# Mutating an antibody Fv against a GNAT family acetyltransferase

The target is a GNAT family acetyltransferase: MIRKVSIKDAKYLRDITAEELGYDVTLEFMERQIKKLVVDEEKHFIIVYEKEEIGIPIGYVHAELYESIYSEPMFNVLGLAVTKHCQTSGVGRALMEALEEEAKRRNLIGIRLNSSEKRMNAHQFYEHIGYISDKKQKRFLKVF

The starting heavy chain (HC) and light chain (LC), each numbered sequentially: VH: QITLKESGPTLVKPTQTLTLTCTVSGFSLTEYAVHWIRQPPGKALEWLGVILTSGKTKYNAAFMSRLTITKDNSKNQVVLTMNNMDPVDTATYYCARPDYSDGDQFYWGQGTLVTVSS VL: DIQMTQSPSSLSASVGDRVTITCKASQDVWIFLAWYQQKPGKAPKLLIYDATKRATGVPDRFSGSGYGTDFTFTISSLQPEDIATYFCQQLDNLPFTFGQGTKLEIK

Co-folded model of the target and the binder:
Amino acid sequence: MIRKVSIKDAKYLRDITAEELGYDVTLEFMERQIKKLVVDEEKHFIIVYEKEEIGIPIGYVHAELYESIYSEPMFNVLGLAVTKHCQTSGVGRALMEALEEEAKRRNLIGIRLNSSEKRMNAHQFYEHIGYISDKKQKRFLKVF
Amino acid sequence: QITLKESGPTLVKPTQTLTLTCTVSGFSLTEYAVHWIRQPPGKALEWLGVILTSGKTKYNAAFMSRLTITKDNSKNQVVLTMNNMDPVDTATYYCARPDYSDGDQFYWGQGTLVTVSS
Amino acid sequence: DIQMTQSPSSLSASVGDRVTITCKASQDVWIFLAWYQQKPGKAPKLLIYDATKRATGVPDRFSGSGYGTDFTFTISSLQPEDIATYFCQQLDNLPFTFGQGTKLEIK
Repeated sequence: MIRKVSIKDAKYLRDITAEELGYDVTLEFMERQIKKLVVDEEKHFIIVYEKEEIGIPIGYVHAELYESIYSEPMFNVLGLAVTKHCQTSGVGRALMEALEEEAKRRNLIGIRLNSSEKRMNAHQFYEHIGYISDKKQKRFLKVF
Repeated sequence: QITLKESGPTLVKPTQTLTLTCTVSGFSLTEYAVHWIRQPPGKALEWLGVILTSGKTKYNAAFMSRLTITKDNSKNQVVLTMNNMDPVDTATYYCARPDYSDGDQFYWGQGTLVTVSS
Repeated sequence: DIQMTQSPSSLSASVGDRVTITCKASQDVWIFLAWYQQKPGKAPKLLIYDATKRATGVPDRFSGSGYGTDFTFTISSLQPEDIATYFCQQLDNLPFTFGQGTKLEIK
């Protein structure tokens, strides 16, 4: 079952994020971020795929509203992760389909994302569900 | 305080229909699924089925021809109905709720022993 | 259905001994495995969830390990109150299935 994220999901999402995306944050950090971000439903859309029989999330997608002075609004996917055990069971497709339905409901023009060149399995997944890889970008970072 | 309590007959004759009621408190049936599990004397636990928050049910295939689970969200009750009882169905019957947040996978009721005999 | 094969079926050990019980799943259940303690006439008591995590209030001497199909439950130093039957449950796929149990006795 797909539903909006709840603060109770935090410990499972923290584990899924660490194992599948490599971002190992504390439970307290994850809880704080979820509480903060769900308040602004126009800016952040976070949904989970729940194992219905026990109510535990086994995957999630997090998108933000993306807009610039030269583009119509769309979703930008900040994270999509599914437990390794469930990656061949259609959970990722179901999450992306739900995200696409919400984008259509909001009259957004599309969904965009960046994926690291190292994530070859993710590239194949997005292509299989109809996404087009059209460019490569360098990431620049300055920390203060 | 989360509780689940099984109630119903303790003695059933062969071929009769068993009806057990799980009365819950401390949580909403709109937020948590409820499972039915049984344990024949001296044997392993057997999962019977679940009623989901939506009211959708899933049953163990071994029992699904004679098993029905229903609920009434407003009465905080989940009802197990099992037709055509046989002496091999003698068991302690439990209802249980998943524990999503506190490290406990299920909150179990105390169980009720149902004996099937002439 | 996913079969849970538990061994040994019974075990006799002395107070202070390290006790090890295993469960093998017939298919990959990842971490969706729980360990229970059951004393006669009582409902099962959860000890370990998600294969390795202790439930609230469970003493440190109880631990779980494993991933996928092979799981181990350990009591690091057996206490007199640990006499019970112990069993695993997989929660990966319906029907949820249980190990046959290990009856633990003190010699």

All structures and effects here come from comparing computed models, and none is measured.

## Round 1: HC L52F

The HC L52F variant's predicted affinity is far lower than that of the starting design, our current lead. HC L52 rests against target E52 and E53, whereas the variant cannot be placed reliably. The site may have too little room for a rigid ring.

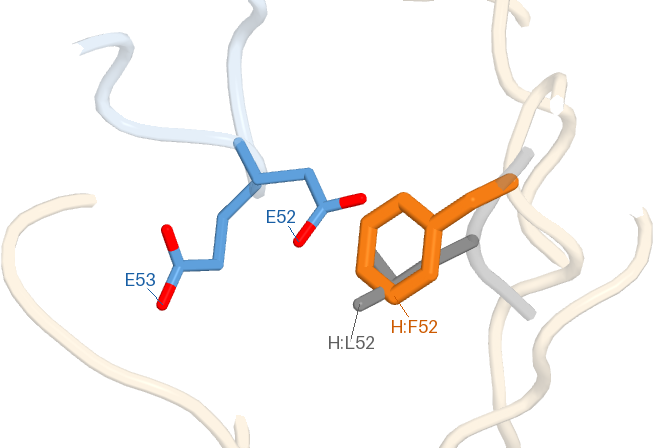
HC L52F beside target E52 and E53, with the old side chain gray, the new one orange and target residues blue. Here and below, any dashes link polar atoms that lie close in one sampled model; only those that persist from model to model count as bonds in the text.

## Round 2: HC P98K

For HC P98K, predicted binding deteriorates sharply relative to the current lead. The proline lies against target I54, and with lysine no dependable complex emerges. A charge probably sits poorly beside this hydrophobic side chain.

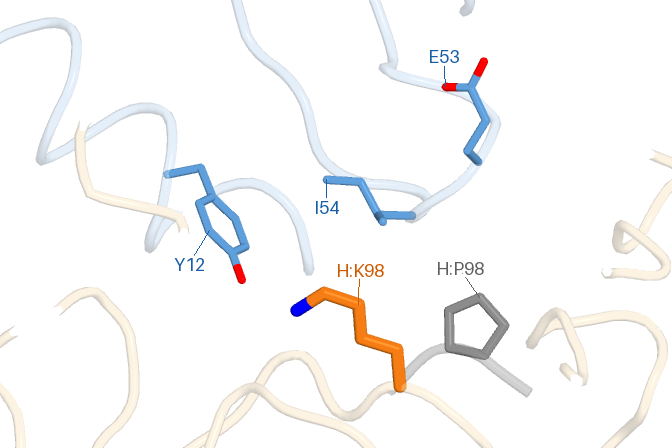
HC P98K with target Y12, E53 and I54.

## Round 3: HC V50K + HC Y100H + LC D92Q + LC N93Y

Together, these mutations produce much looser modelled binding than the current lead. In the lead, HC Y100 hydrogen-bonds to target R3 and D9, and LC D92 to target K51 and H85, while HC V50 and LC N93 only graze the surface. Disturbing those bonds could explain the loss, but the variant's placement is uncertain and no mutation is isolated.

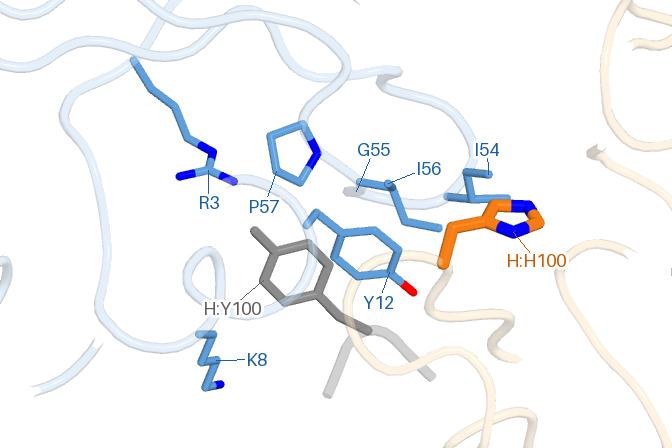
HC Y100H, overlaid on the earlier pose, with target R3, K8 and I54 through P57.

## Round 4: HC S101V

HC S101V renders the binder more potent in predicted binding, and the variant becomes the current lead. Serine only brushes target K11, whereas valine nestles against target K8, Y12 and I56. Its nonpolar branches likely suit the ring and aliphatic chains there. Next door, HC Y100 gives up packing against target K8 and G55 and gains a backbone hydrogen bond to K11.

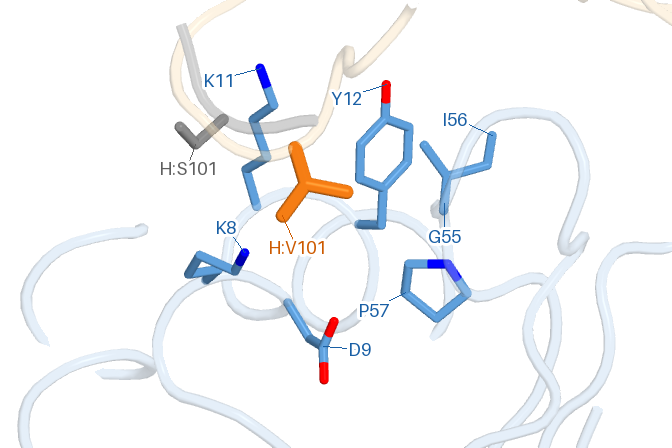
HC S101V with target K8, K11, Y12 and I56.

## Round 5: LC W30D

The LC W30D variant's computed affinity falls far below the current lead's. Tryptophan covers target T83 and H85, and with aspartate the binder finds no convincing position. A short, charged side chain presumably cannot replace that broad surface.

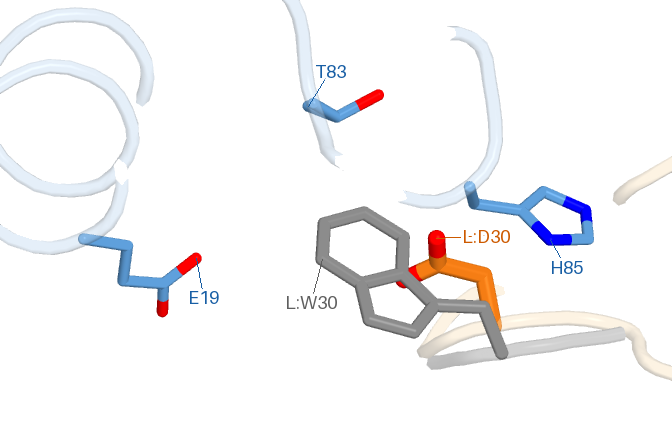
LC W30D, overlaid on the earlier pose, with target E19, T83 and H85.

## Round 6: LC F96L

With LC F96L, predicted binding deteriorates greatly against the current lead. The phenylalanine presses against target E53 and I54, and the variant yields no trustworthy structure. Since leucine is also hydrophobic, the ring's shape or reach seems to matter.

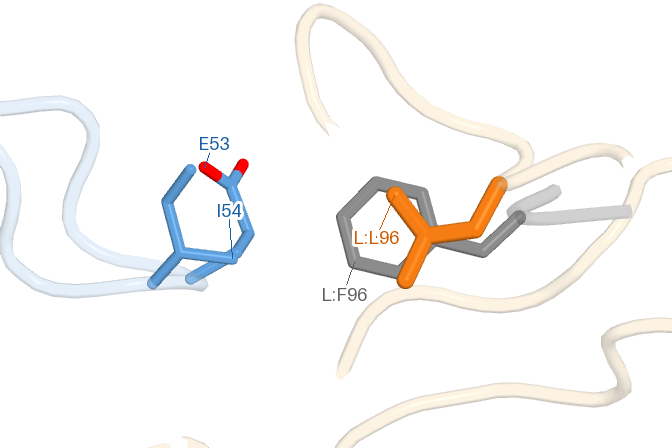
LC F96L with target E53 and I54.

## Round 7: HC P98L + HC D99W + HC Y100L + LC F32W

This combination produces tighter predicted binding and replaces the current lead. Where HC D99 hardly meets the target, tryptophan spreads across target E50 and E52 through G55. HC L100 packs against target I54 and I56, and both it and HC V101 form backbone-to-backbone hydrogen bonds with I54. LC W32 keeps target I56 and trades H85 for Y12.

There are costs: HC L98 makes only marginal contact, and LC K53 loses its salt bridge to target D15. Exchanging an acid for a large ring beside an acidic loop plausibly helps, but credit belongs to the whole set.

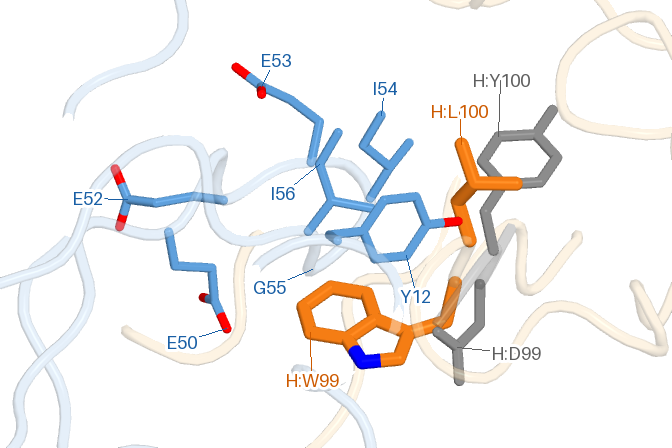
HC D99W + HC Y100L with target Y12, E50 and E52 through I56.

## Round 8: HC W99S + HC V101A + HC G103K + LC Y49H

These mutations leave the binder about as potent in predicted binding as the current lead, which stays. The packing of HC W99 and HC V101 largely disappears, and HC K103 and LC H49 offer little contact. However, HC S99 hydrogen-bonds to the backbone of target I54, and HC D104 gains a salt bridge to target K11. Polar gains may offset the lost packing.

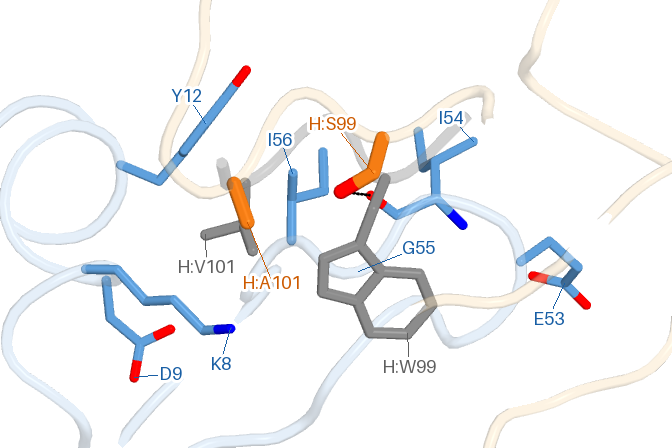
HC V101A + HC W99S with target K8, Y12 and E53 through I56.

## Round 9: HC L98M + HC L100Q + HC V101Q + LC F96K

This variant's expected affinity is far lower than the current lead's. HC L100, HC V101 and LC F96 normally gather around target I54 and I56, and the variant has no reliable fit. Polar replacements probably suit these isoleucines poorly. Round 6 suggests that losing LC F96 could be enough.

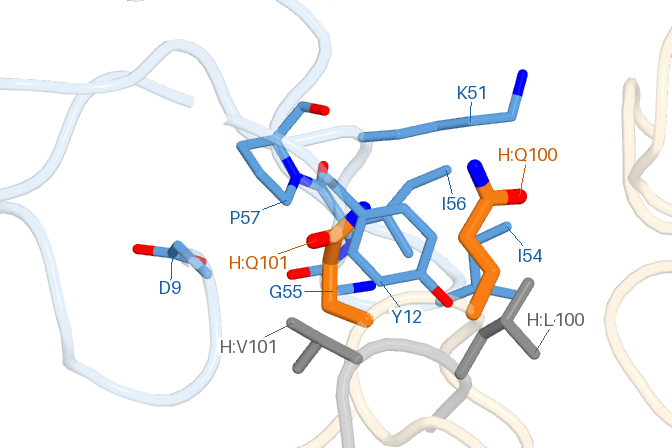
HC V101Q + HC L100Q, overlaid on the earlier pose, with target Y12, I54 and I56.

## Round 10: HC A33K + HC T53F + LC W30S + LC D50L

For this set, modelled binding deteriorates relative to the current lead. HC K33 gains a salt bridge to target E50, HC F53 meets target M1, and LC S30 hydrogen-bonds to target H85. Meanwhile, LC L50 lacks the aspartate's hydrogen bond to target Y12, and HC W99 loses target E52 and E53, which HC K33 now touches. The new contacts may displace better ones.

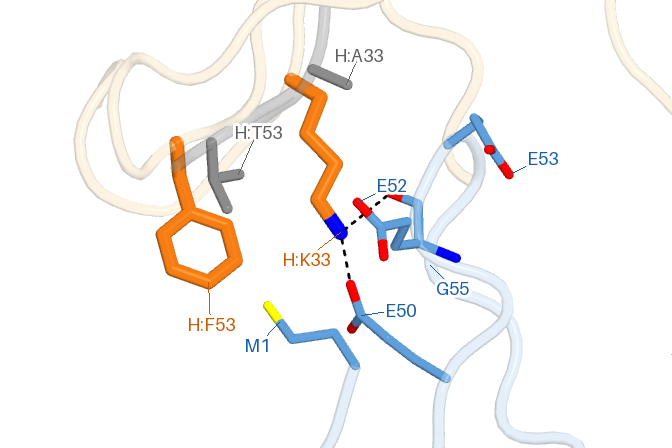
HC A33K + HC T53F with target M1, E50, E52 and E53.

## Round 11: HC Y32F + HC L52F + HC D102N + LC L91D

Compared with the current lead, these mutations produce far looser predicted binding. No dependable structure results, but the set removes the charge pairing HC D102 with target K8 and puts an acid where LC L91 meets target I54. It also repeats HC L52F, which is damaging alone in round 1, so the other effects remain unresolved.

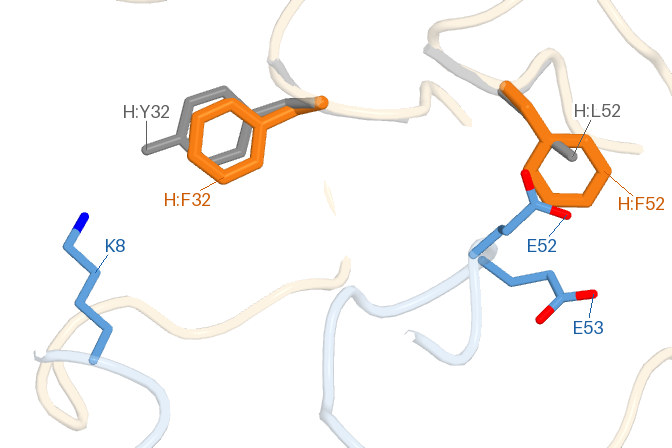
HC L52F + HC Y32F, overlaid on the earlier pose, with target K8, E52 and E53.

## Round 12: HC T53K

HC T53K is predicted to render the binder more potent, giving a new current lead. Threonine scarcely reaches target M1, while lysine forms a salt bridge with target E50, apparently outweighing repulsion from nearby target R3. HC K58 also gains a salt bridge to target E52, although HC V101 loses its backbone bond to target I54 and its contact with Y12.

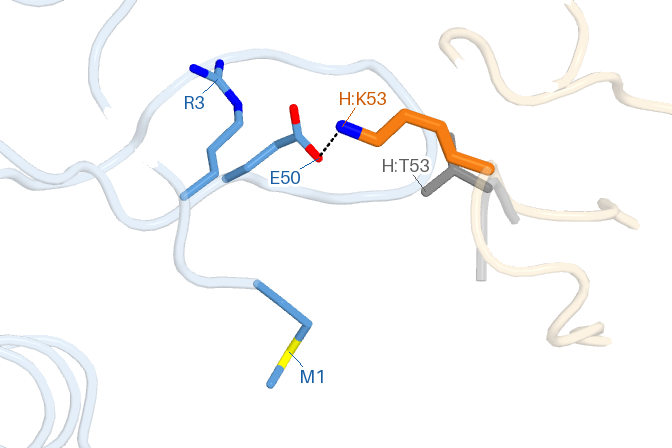
HC T53K with target M1, R3 and E50.

## Round 13: HC A33T + HC W99K + HC V101Y + LC W30L

This variant's computed affinity is much lower than the current lead's. HC K99 keeps only target G55 from the tryptophan's footprint and brings a positive charge near target R3. LC L30 loses the packing against target T83 and H85. HC T33 hydrogen-bonds to the backbone of target E53 and HC Y101 leans on target K8, but these gains seem too small to compensate.

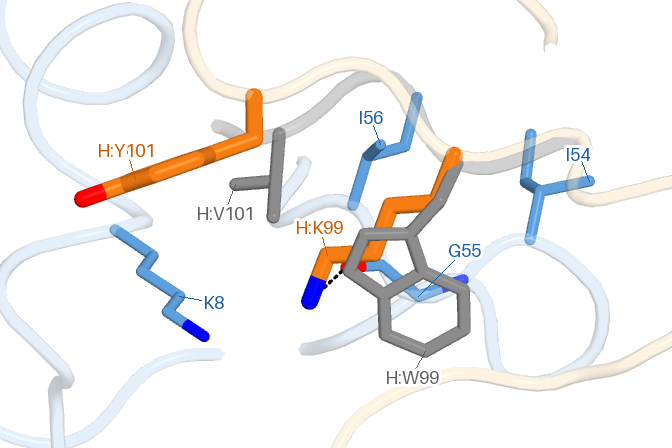
HC V101Y + HC W99K with target K8 and I54 through I56, the old binder overlaid on the new pose.

## Round 14: HC L100F

With HC L100F, predicted binding deteriorates relative to the current lead. Phenylalanine keeps leucine's backbone bond to target I54, loses the one to K11, and adds packing against Y12, I54 and I56. LC Y49 also gains a hydrogen bond to target K11, so the contacts do not readily explain the decline.

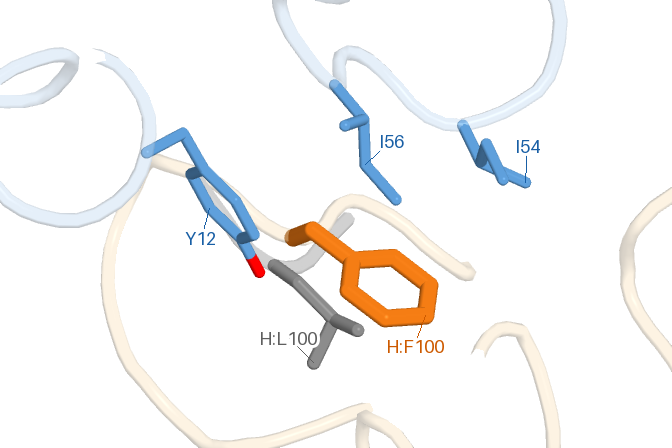
HC L100F with target Y12, I54 and I56.

## The final design

The best design comes from round 12 and carries HC T53K + HC P98L + HC D99W + HC Y100L + HC S101V + LC F32W. Its interface is modelled with confidence, and its predicted binding is far better than at the start.

Its sequence: VH: QITLKESGPTLVKPTQTLTLTCTVSGFSLTEYAVHWIRQPPGKALEWLGVILKSGKTKYNAAFMSRLTITKDNSKNQVVLTMNNMDPVDTATYYCARLWLVDGDQFYWGQGTLVTVSS VL: DIQMTQSPSSLSASVGDRVTITCKASQDVWIWLAWYQQKPGKAPKLLIYDATKRATGVPDRFSGSGYGTDFTFTISSLQPEDIATYFCQQLDNLPFTFGQGTKLEIK

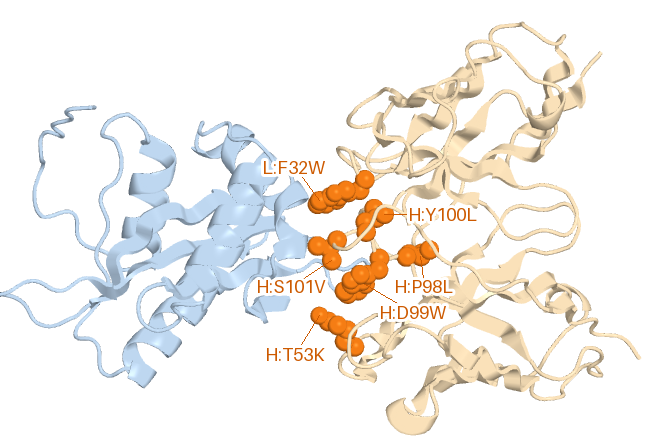
The final complex, with the target pale blue, the binder pale orange and side chains that differ from the start as orange spheres.

## What this target wants

The predictions favor a binder that surrounds target E50 through I56, offering nonpolar surface to the loop and positive charge to its glutamates. Leucine at HC 52 and phenylalanine at LC 96 are preferred even over close substitutes, while lysines at HC 53 and HC 58 supply salt bridges.

In the heavy chain's third binding loop, they favor tryptophan at 99 and leucine at 100, adopted as part of a set, and valine at 101. Smaller residues at HC 99 and HC 101 break even in one combination that adds polar contacts. Beside target H85, they favor tryptophan at LC 30, with LC W32 and LC D92 sharing that site.

They disfavor lysine at HC 98, aspartate at LC 30, leucine at LC 96, and phenylalanine at HC 52 or HC 100. Charge appears to help when it has a well-placed partner, and added bulk only where it fits.